Design review of a minibinder against CheD

The starting design is a 66-residue minibinder built from β-strands, which pairs with exposed strands of its target, the probable chemoreceptor glutamine deamidase CheD from Gammaproteobacteria. All structures here are predicted, and every binding outcome is computed from them rather than measured.

Target sequence: MKMIGTKNKSSSPDGTHSRFLLPGEFFFGGPKCQINTLLGSCIAITLWHPKLKIGGMCHFVLPSRRNSKALLPSDYDYNGSYCDEVMVLFEREALQRGTNLKDYVAKIFGGSNMLANSTLDENDLIGTKNTEAAVNHLAEKGISLLIAHVGEKGHRRIAFDIETGDVWVKHVALQKFIPDNL

Starting binder: MEKEEFRFEARGKEYEASGDAVTFSFKENKLIIRSKEDPENILLVIELKEPGILLVKTKGDFELRL

Modelled complex:
């Protein structure tokens, strides 16, 4: 890793087919799409096909809602709010396009911990649990994880430019995200 | 609005960041960005982890192209 230079500018990608993901939503498509979201403790996973210039993004809220012992019916309504379920949704989208999930590269963003101190058990931090779920599910599917911009505090605004595979990130320290009403 | 823009390379790809007036140093597999006003205040760390994951941490307001 090395520094290349300073003062070169790159423009944020906007004005193409823009989408905004609310919690639990996901998108798959491209190439000419920009997918935006706002993240706190939730995680966005981006998947990108380097050759076809297609991909998707999710905004999951929790690792899972399921008892792993339960068998799923064939008509189960998978929900993008859950990491384990959004992985199924991504796999379906990839298959519809004649691709394999292993053909994609992944990046993950979000997973902020809203609490400012370390007095809570780390197992109680939802941002950390969401990050662990994303890393584990990507590894289980054999998907290469290239970038993790996760944890810490505040919120992230991200824009995924599917045509280029780039993710634009603005990380804002929101220690005071609840306005003073004094 | 005096943002400084930086470019760095890892794994054959260029990445970009911009933020307030900062200084940077390279230490092994880490790029460390500090406040000019308080050099003990680390604002951005980018670490290249095996097998090639970029782990990015920010503690201030930053815009990045990743």
């Amino acid at each position: 890793m090395k520094m290349i230079g300073t003062k070169n500018k790159s423009s944020s990608p906007d004005g193409t087919h823009s989408r905004f993901l609310l919690p639990g939503e996901f998108f798959f498509g491209g190439p000419k799409c920009q997918i935006n979201t706002l993240l706190g403790s939730c995680i966005a996973i981006t998947l990108w096909h380097p050759k076809l210039k297609i991909g998707g993004m999710c905004h999951f809220v929790l690792p899972s809602r399921r008892n792993s012992k339960a068998l799923l019916p064939s008509d189960y309504d998978y929900n993008g709010s859950y990491c384990d379920e959004v992985m199924v949704l991504f796999e379906r989208e990839a298959l519809q396009r004649g691709t394999n999930l292993k053909d994609y590269v992944a990046k993950i963003f979000g997973g902020s911990n809203m609490l400012a101190n370390s007095t809570l058990d780390e197992n109680d931090l939802i941002g950390t649990k969401n990050t662990e779920a994303a890393v584990n599910h990507l590894a289980e599917k054999g998907i290469s994880l290239l970038i993790a911009h996760v944890g810490e505090k505040g919120h992230r605004r991200i824009a995924f430019d599917i045509e280029t595979g780039d993710v634009w990130v603005k990380h804002v320290a929101l220690q005071k995200f609840i306005p003073d009403n004094l | 609005m005096e943002k400084e823009e930086f470019r760095f390379e890892a794994r054959g790809k260029e990445y970009e960041a911009s933020g307030d007036a900062v200084t940077f140093s390279f230490k092994e597999n880490k790029l460390i960005i500090r406040s000019k006003e308080d050099p003990e205040n680390i604002l951005l760390v980018i670490e290249l982890k095996e097998p090639g994951i970029l782990l990015v941490k920010t503690k201030g307001d930053f815009e990045l192209r990743l």

Binder strand 1 makes backbone hydrogen bonds along the target's N-terminal segment, from Lys2 to Lys7, while binder Phe6, Phe8, Phe24, Phe26, Leu31 and Ile46 gather around target Met1 and Met3. Binder strand 6 pairs with target Leu146 and Ala148, and strand 7 with target Val167, Val169 and His171. Binder Lys13 and Arg65 form salt bridges with target Asp166. Each step mutates the baseline, meaning the best design so far.

Step 1. With K13R and E16L, the binder is predicted to hold the target about as firmly as before. Binder Arg13 keeps the lysine's salt bridge to target Asp166 and, like it, lies near the positive charge of target Lys107. Binder Leu16 cannot make the glutamate's hydrogen bond to target Ser10, and strand 1 loses contacts with target Ile4 and Lys9. These losses appear cheap or are offset. The starting design remains the baseline.

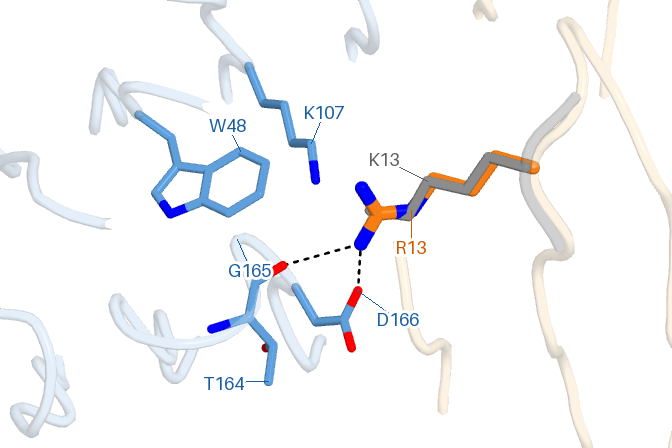
K13R beside target Lys107 and Asp166, with the old side chain in gray, the new one in orange and target residues in blue. Here and below, any dashes link polar atoms that lie close in one sampled model; some don't hold up in repeat predictions, and the text doesn't count them.

Step 2. E28N, K30I and V56F leave the predicted hold on the target looser. Binder position 28 has no stable contact either way, and position 30 loses only a glancing touch on target Met1. On strand 6, Phe56 keeps the contacts with target Ala148 and His149 and also reaches Ile147, while strand 1 loses contacts with target Ile4 and Lys9. The ring may be too bulky here, but this step cannot separate the mutations. None is kept.

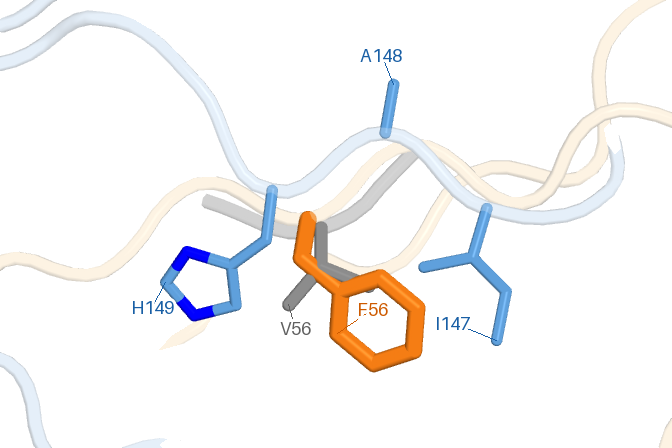
V56F with target Ile147, Ala148 and His149.

Step 3. Once R7L is in place, the binder is predicted to bind more tightly. Binder Leu7 preserves the backbone hydrogen bonds to target Ile4 and Gly5, still rests against Ile4, and now also meets target Lys7. Leucine plausibly suits the nonpolar surface of the isoleucine and the lysine's stem, and it removes a positive charge near that lysine. This variant becomes the baseline.

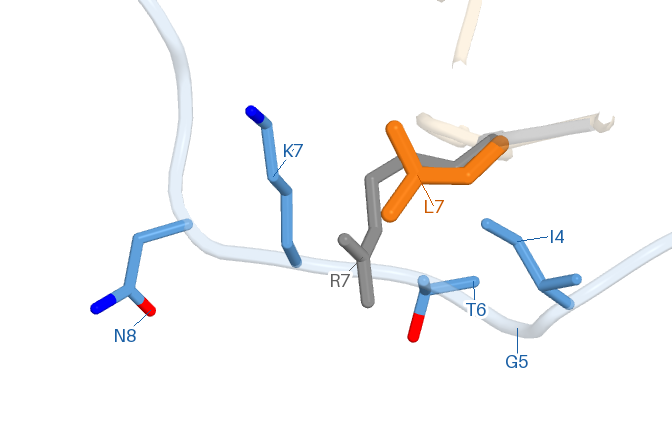
R7L along the target segment from Ile4 to Asn8.

Step 4. The F62Q variant is predicted to bind far less tightly than the baseline. Binder position 62, on strand 7, keeps its backbone hydrogen bond to target His171, yet the binder shifts on the target, and its Glu5 and Phe6 part from target Lys9 and Met3, respectively. The local contact does not explain so large a loss; the phenyl ring may help support the binder's own fold. Phe62 stays.

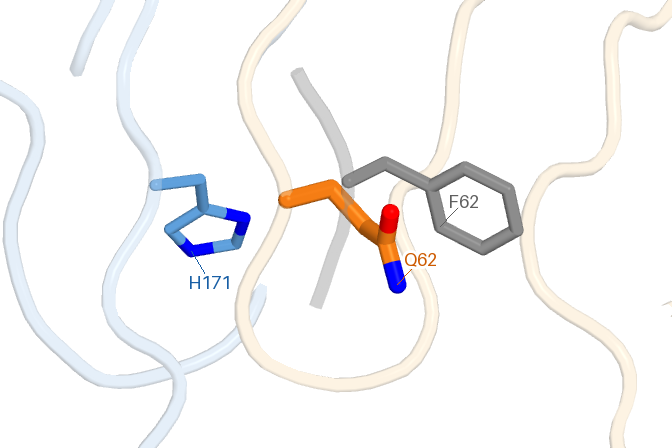
F62Q next to target His171.

Step 5. For the variant with E9T, F24L and F26L, the computed affinity declines. In the baseline, binder Glu9 pairs with the backbone of target Lys2 and touches Ile4, Phe24 lies against target Met3, and Phe26 covers target Met1 and Lys2. None of the replacements holds a lasting contact, and the binder moves. Smaller leucines probably enclose the methionines less well, although the lost pairing at position 9 could matter as much. The baseline is unchanged.

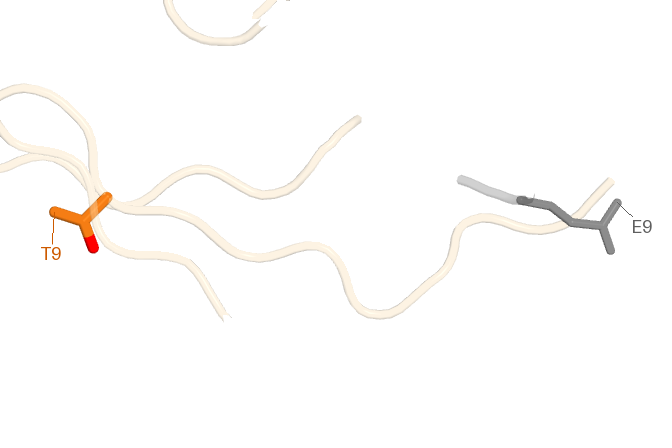
E9T with the old binder laid onto the new pose and no target residue near enough to draw.

Step 6. With L44S, I53V and K59R, the binder is expected to hold the target more firmly. Binder loop residue Lys59 only grazes the target, whereas Arg59 lies against target Glu152 and forms a salt bridge with it. Its neighbour Gly60 gains a backbone hydrogen bond to target His171. Binder Val53 touches target Leu145 as isoleucine does, and position 44 makes no regular contact. Some packing on target Met1 and Met3 is lost. The salt bridge is a plausible source of the gain, though it is not isolated. All three mutations enter the baseline.

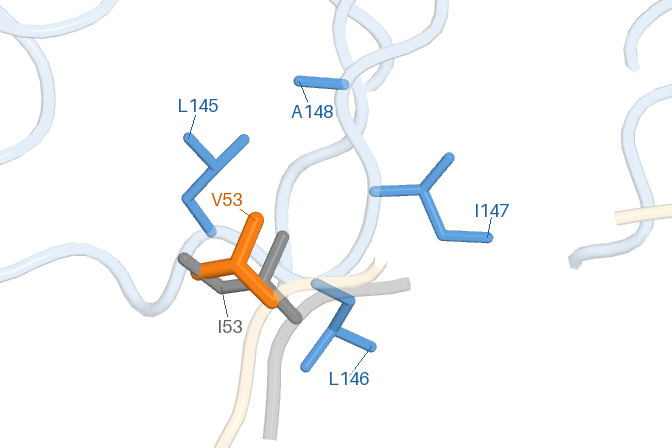
I53V with target Leu145, Leu146, Ile147 and Ala148.

Step 7. E5V, V56E and T58L leave the modelled hold far looser. In the baseline, binder Val56 pairs with target Ala148 and sits against His149, Thr58 touches target His171, and Glu5 has no persistent contact. The variant cannot be placed reliably on the target, so its contacts are unknown. Burying a charge at position 56 would be costly, but the other mutations may contribute. All are dropped.

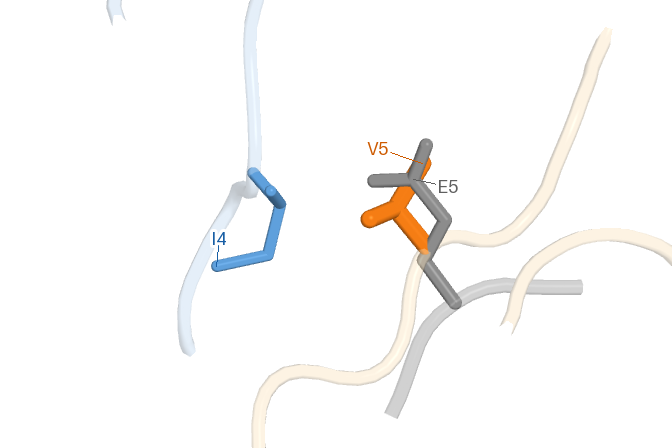
E5V near target Ile4, with the variant laid onto the earlier design's pose.

Step 8. Once V56I is made, the binder is predicted to bind more loosely. Binder Ile56 makes the same backbone bond to target Ala148 and the same contact with His149 as valine, while binder Gly60 loses its hydrogen bond to target His171. The extra carbon may nudge the nearby loop in this background, though the contacts offer little more explanation. The baseline keeps Val56.

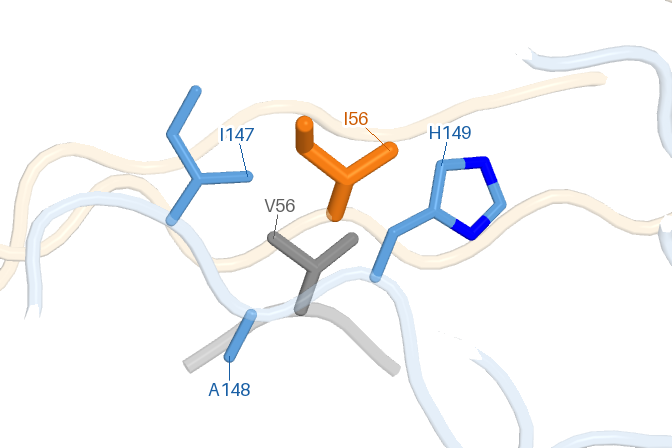
V56I beside target Ile147, Ala148 and His149.

Step 9. For the E16T variant, the predicted affinity declines. Neither glutamate nor threonine at this position on binder strand 2 keeps a steady contact with the target, so the contacts do not account for the result. The mutation is not carried forward.

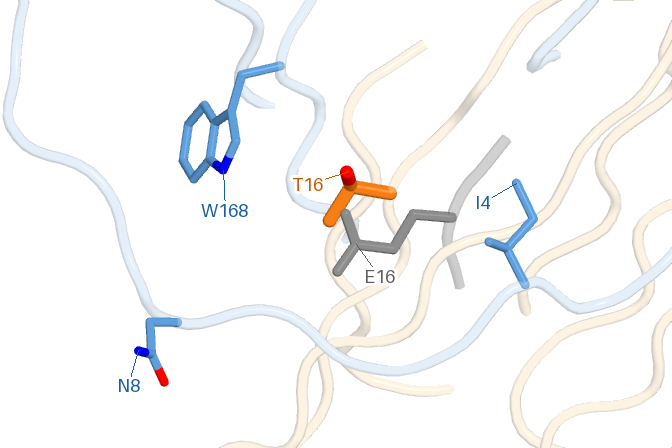
E16T with target Ile4, Asn8 and Trp168.

Step 10. With T58S and R59K, the binder is modelled as holding the target less firmly. Binder Ser58 trades threonine's packing against target His171 for a hydrogen bond to His149, and Lys59 gives up the salt bridge to target Glu152. Just beyond, binder Asp61 and Phe62 lose their hydrogen bonds to target Ala173 and His171. Together with step 6, this suggests that arginine helps anchor the loop, although the serine may share the blame. Neither mutation is kept.

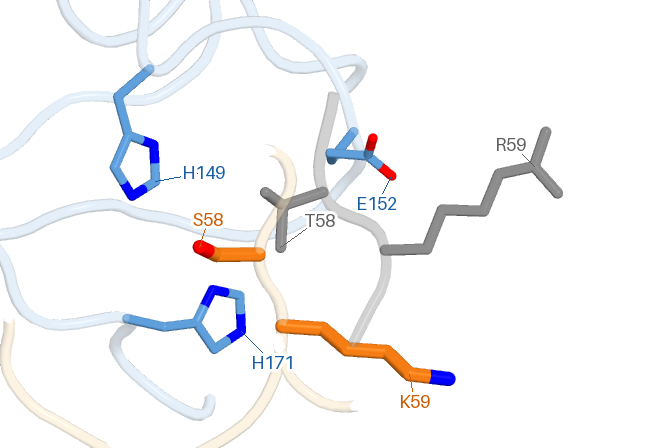
T58S and R59K among target His149, Glu152 and His171.

Step 11. L54I, L55T and K57R leave the predicted hold much looser. Little changes at these strand 6 positions: Ile54 still pairs with target Leu146 and Ala148 and touches Ile147, Thr55 only brushes target Ala148, and Arg57 stays against target Glu152. Elsewhere, binder Arg11 lets go of target Leu146, and Gly60 of target His171. Added β-branched residues might alter how the strand packs, but the contacts hardly explain the size of the drop. The baseline stands.

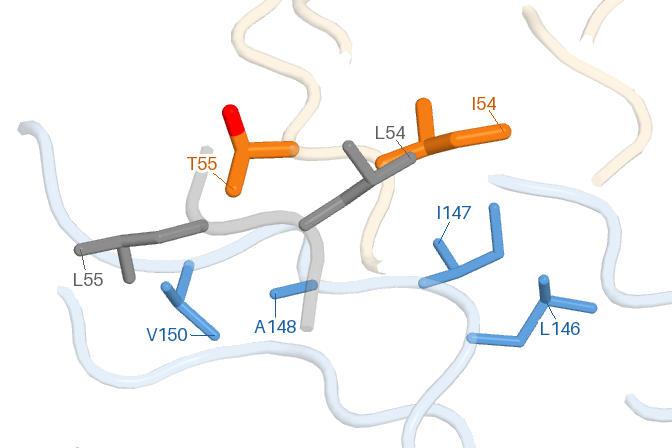
L54I and L55T with target Leu146, Ile147, Ala148 and Val150.

Step 12. Once E5H, A21N and V56I are introduced, the binder is expected to bind more tightly. Where binder Glu5 has no stable contact, His5 pairs with the backbone of target Lys7 and lies along Lys7 to Ser10. Binder Ile56 adds a backbone bond to target Val150, while loop position 21 still makes no lasting contact. Because V56I alone is unfavorable in step 8, the gain seems to need one or both of its companions, with His5 the likelier contributor. All three pass into the baseline.

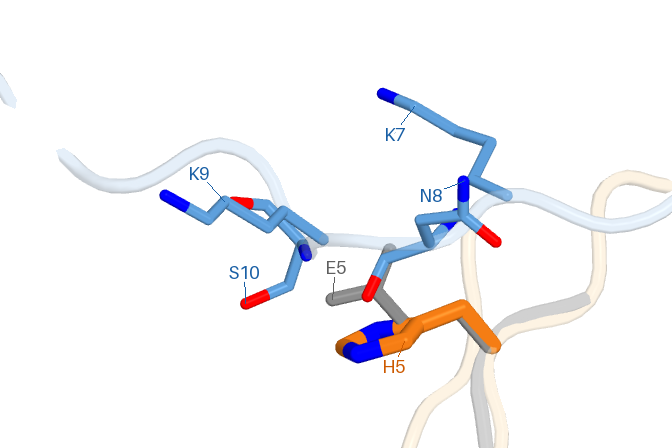
E5H beside target Lys7, Asn8, Lys9 and Ser10, with the old binder laid onto the new pose.

Step 13. The I56F variant is predicted to bind far less tightly than the baseline. Binder Ile56 pairs with target Ala148 and Val150 and rests on His149; with phenylalanine, no dependable placement of the binder emerges. This single mutation supports the suspicion from step 2 that an aromatic ring fits poorly at this strand junction. Ile56 stays.

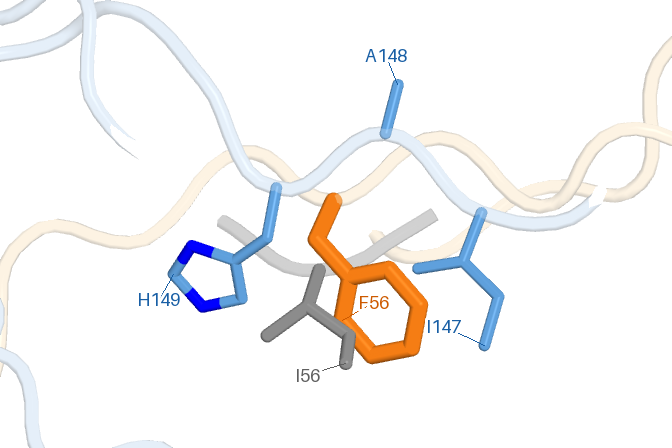
I56F with target Ile147, Ala148 and His149.

Step 14. For the variant with I42V and L64I, the computed affinity declines. Binder position 42 has no regular target contact, and Ile64 keeps leucine's backbone pairing with target Val169. The losses lie elsewhere: binder Glu16, Phe26 and Thr58 give up contacts with target Lys7, Met3 and His149, respectively. The effect looks indirect and cannot be assigned to either mutation. Both are discarded.

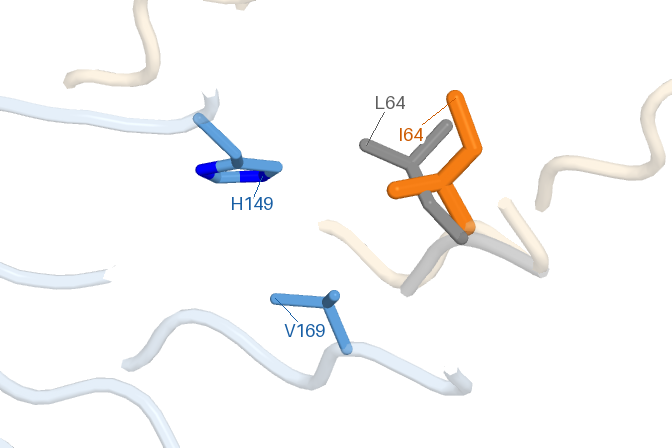
L64I near target His149 and Val169.

Step 15. With L64Y and R65W, the binder is predicted to hold the target more firmly. Binder Tyr64 retains the backbone pairing with target Val169 and adds packing against Val169 and His149. Binder Trp65 loses arginine's salt bridge to target Asp166, but stays against Trp168, touches Ser10 and hydrogen-bonds to the backbone of Ser11. Broad aromatic surfaces apparently outweigh the lost charge pair and some lost contacts from binder His5 and Arg11, though neither ring is tested alone. Both mutations are kept.

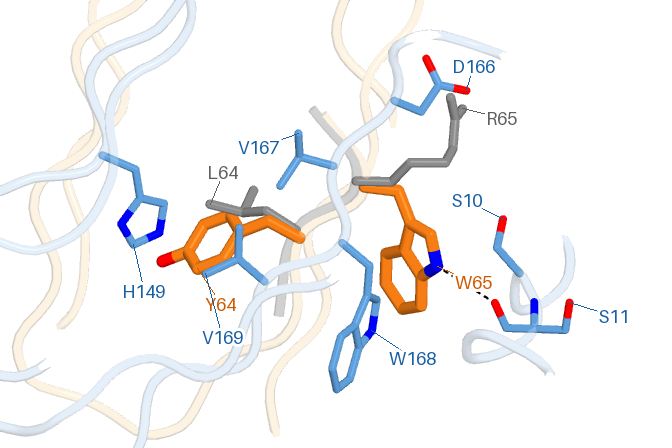
L64Y and R65W with target Ser10, Ser11, His149, Asp166, Trp168 and Val169.

The best design overall is that of step 15, carrying E5H, R7L, A21N, L44S, I53V, V56I, K59R, L64Y and R65W. Its predicted binding is far better than that of the starting design, and its interface is modelled with confidence.

Final binder: MEKEHFLFEARGKEYEASGDNVTFSFKENKLIIRSKEDPENILSVIELKEPGVLLIKTRGDFEYWL

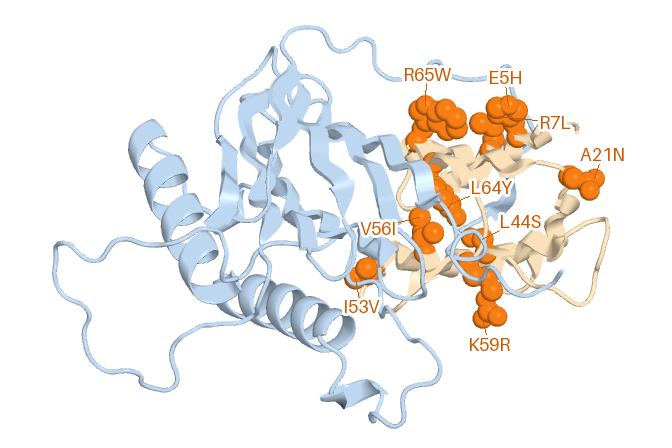
The whole final complex, with the target in pale blue, the binder in pale orange and side chains that differ from the start as orange spheres.

The predictions favor a binder that pairs its backbone with three stretches of CheD: the N-terminal segment, Leu146 to Val150, and Val167 to His171. Along the first, they favor leucine at binder position 7, the one gain traced to a single mutation, and probably histidine at 5 and phenylalanines around target Met1 and Met3. Along the second, they favor a compact aliphatic residue at binder position 56, valine or isoleucine depending on the background, and probably arginine at 59 to reach target Glu152. Along the third, they favor keeping binder Phe62 and placing Tyr64 and Trp65 together against target His149, Trp168 and Val169. They disfavor phenylalanine at binder position 56, glutamine at 62 and threonine at 16. On the weaker evidence of combined mutations, they also disfavor a charge at 56, smaller residues at 24 and 26, and β-branching at 9, 54, 55 and 64.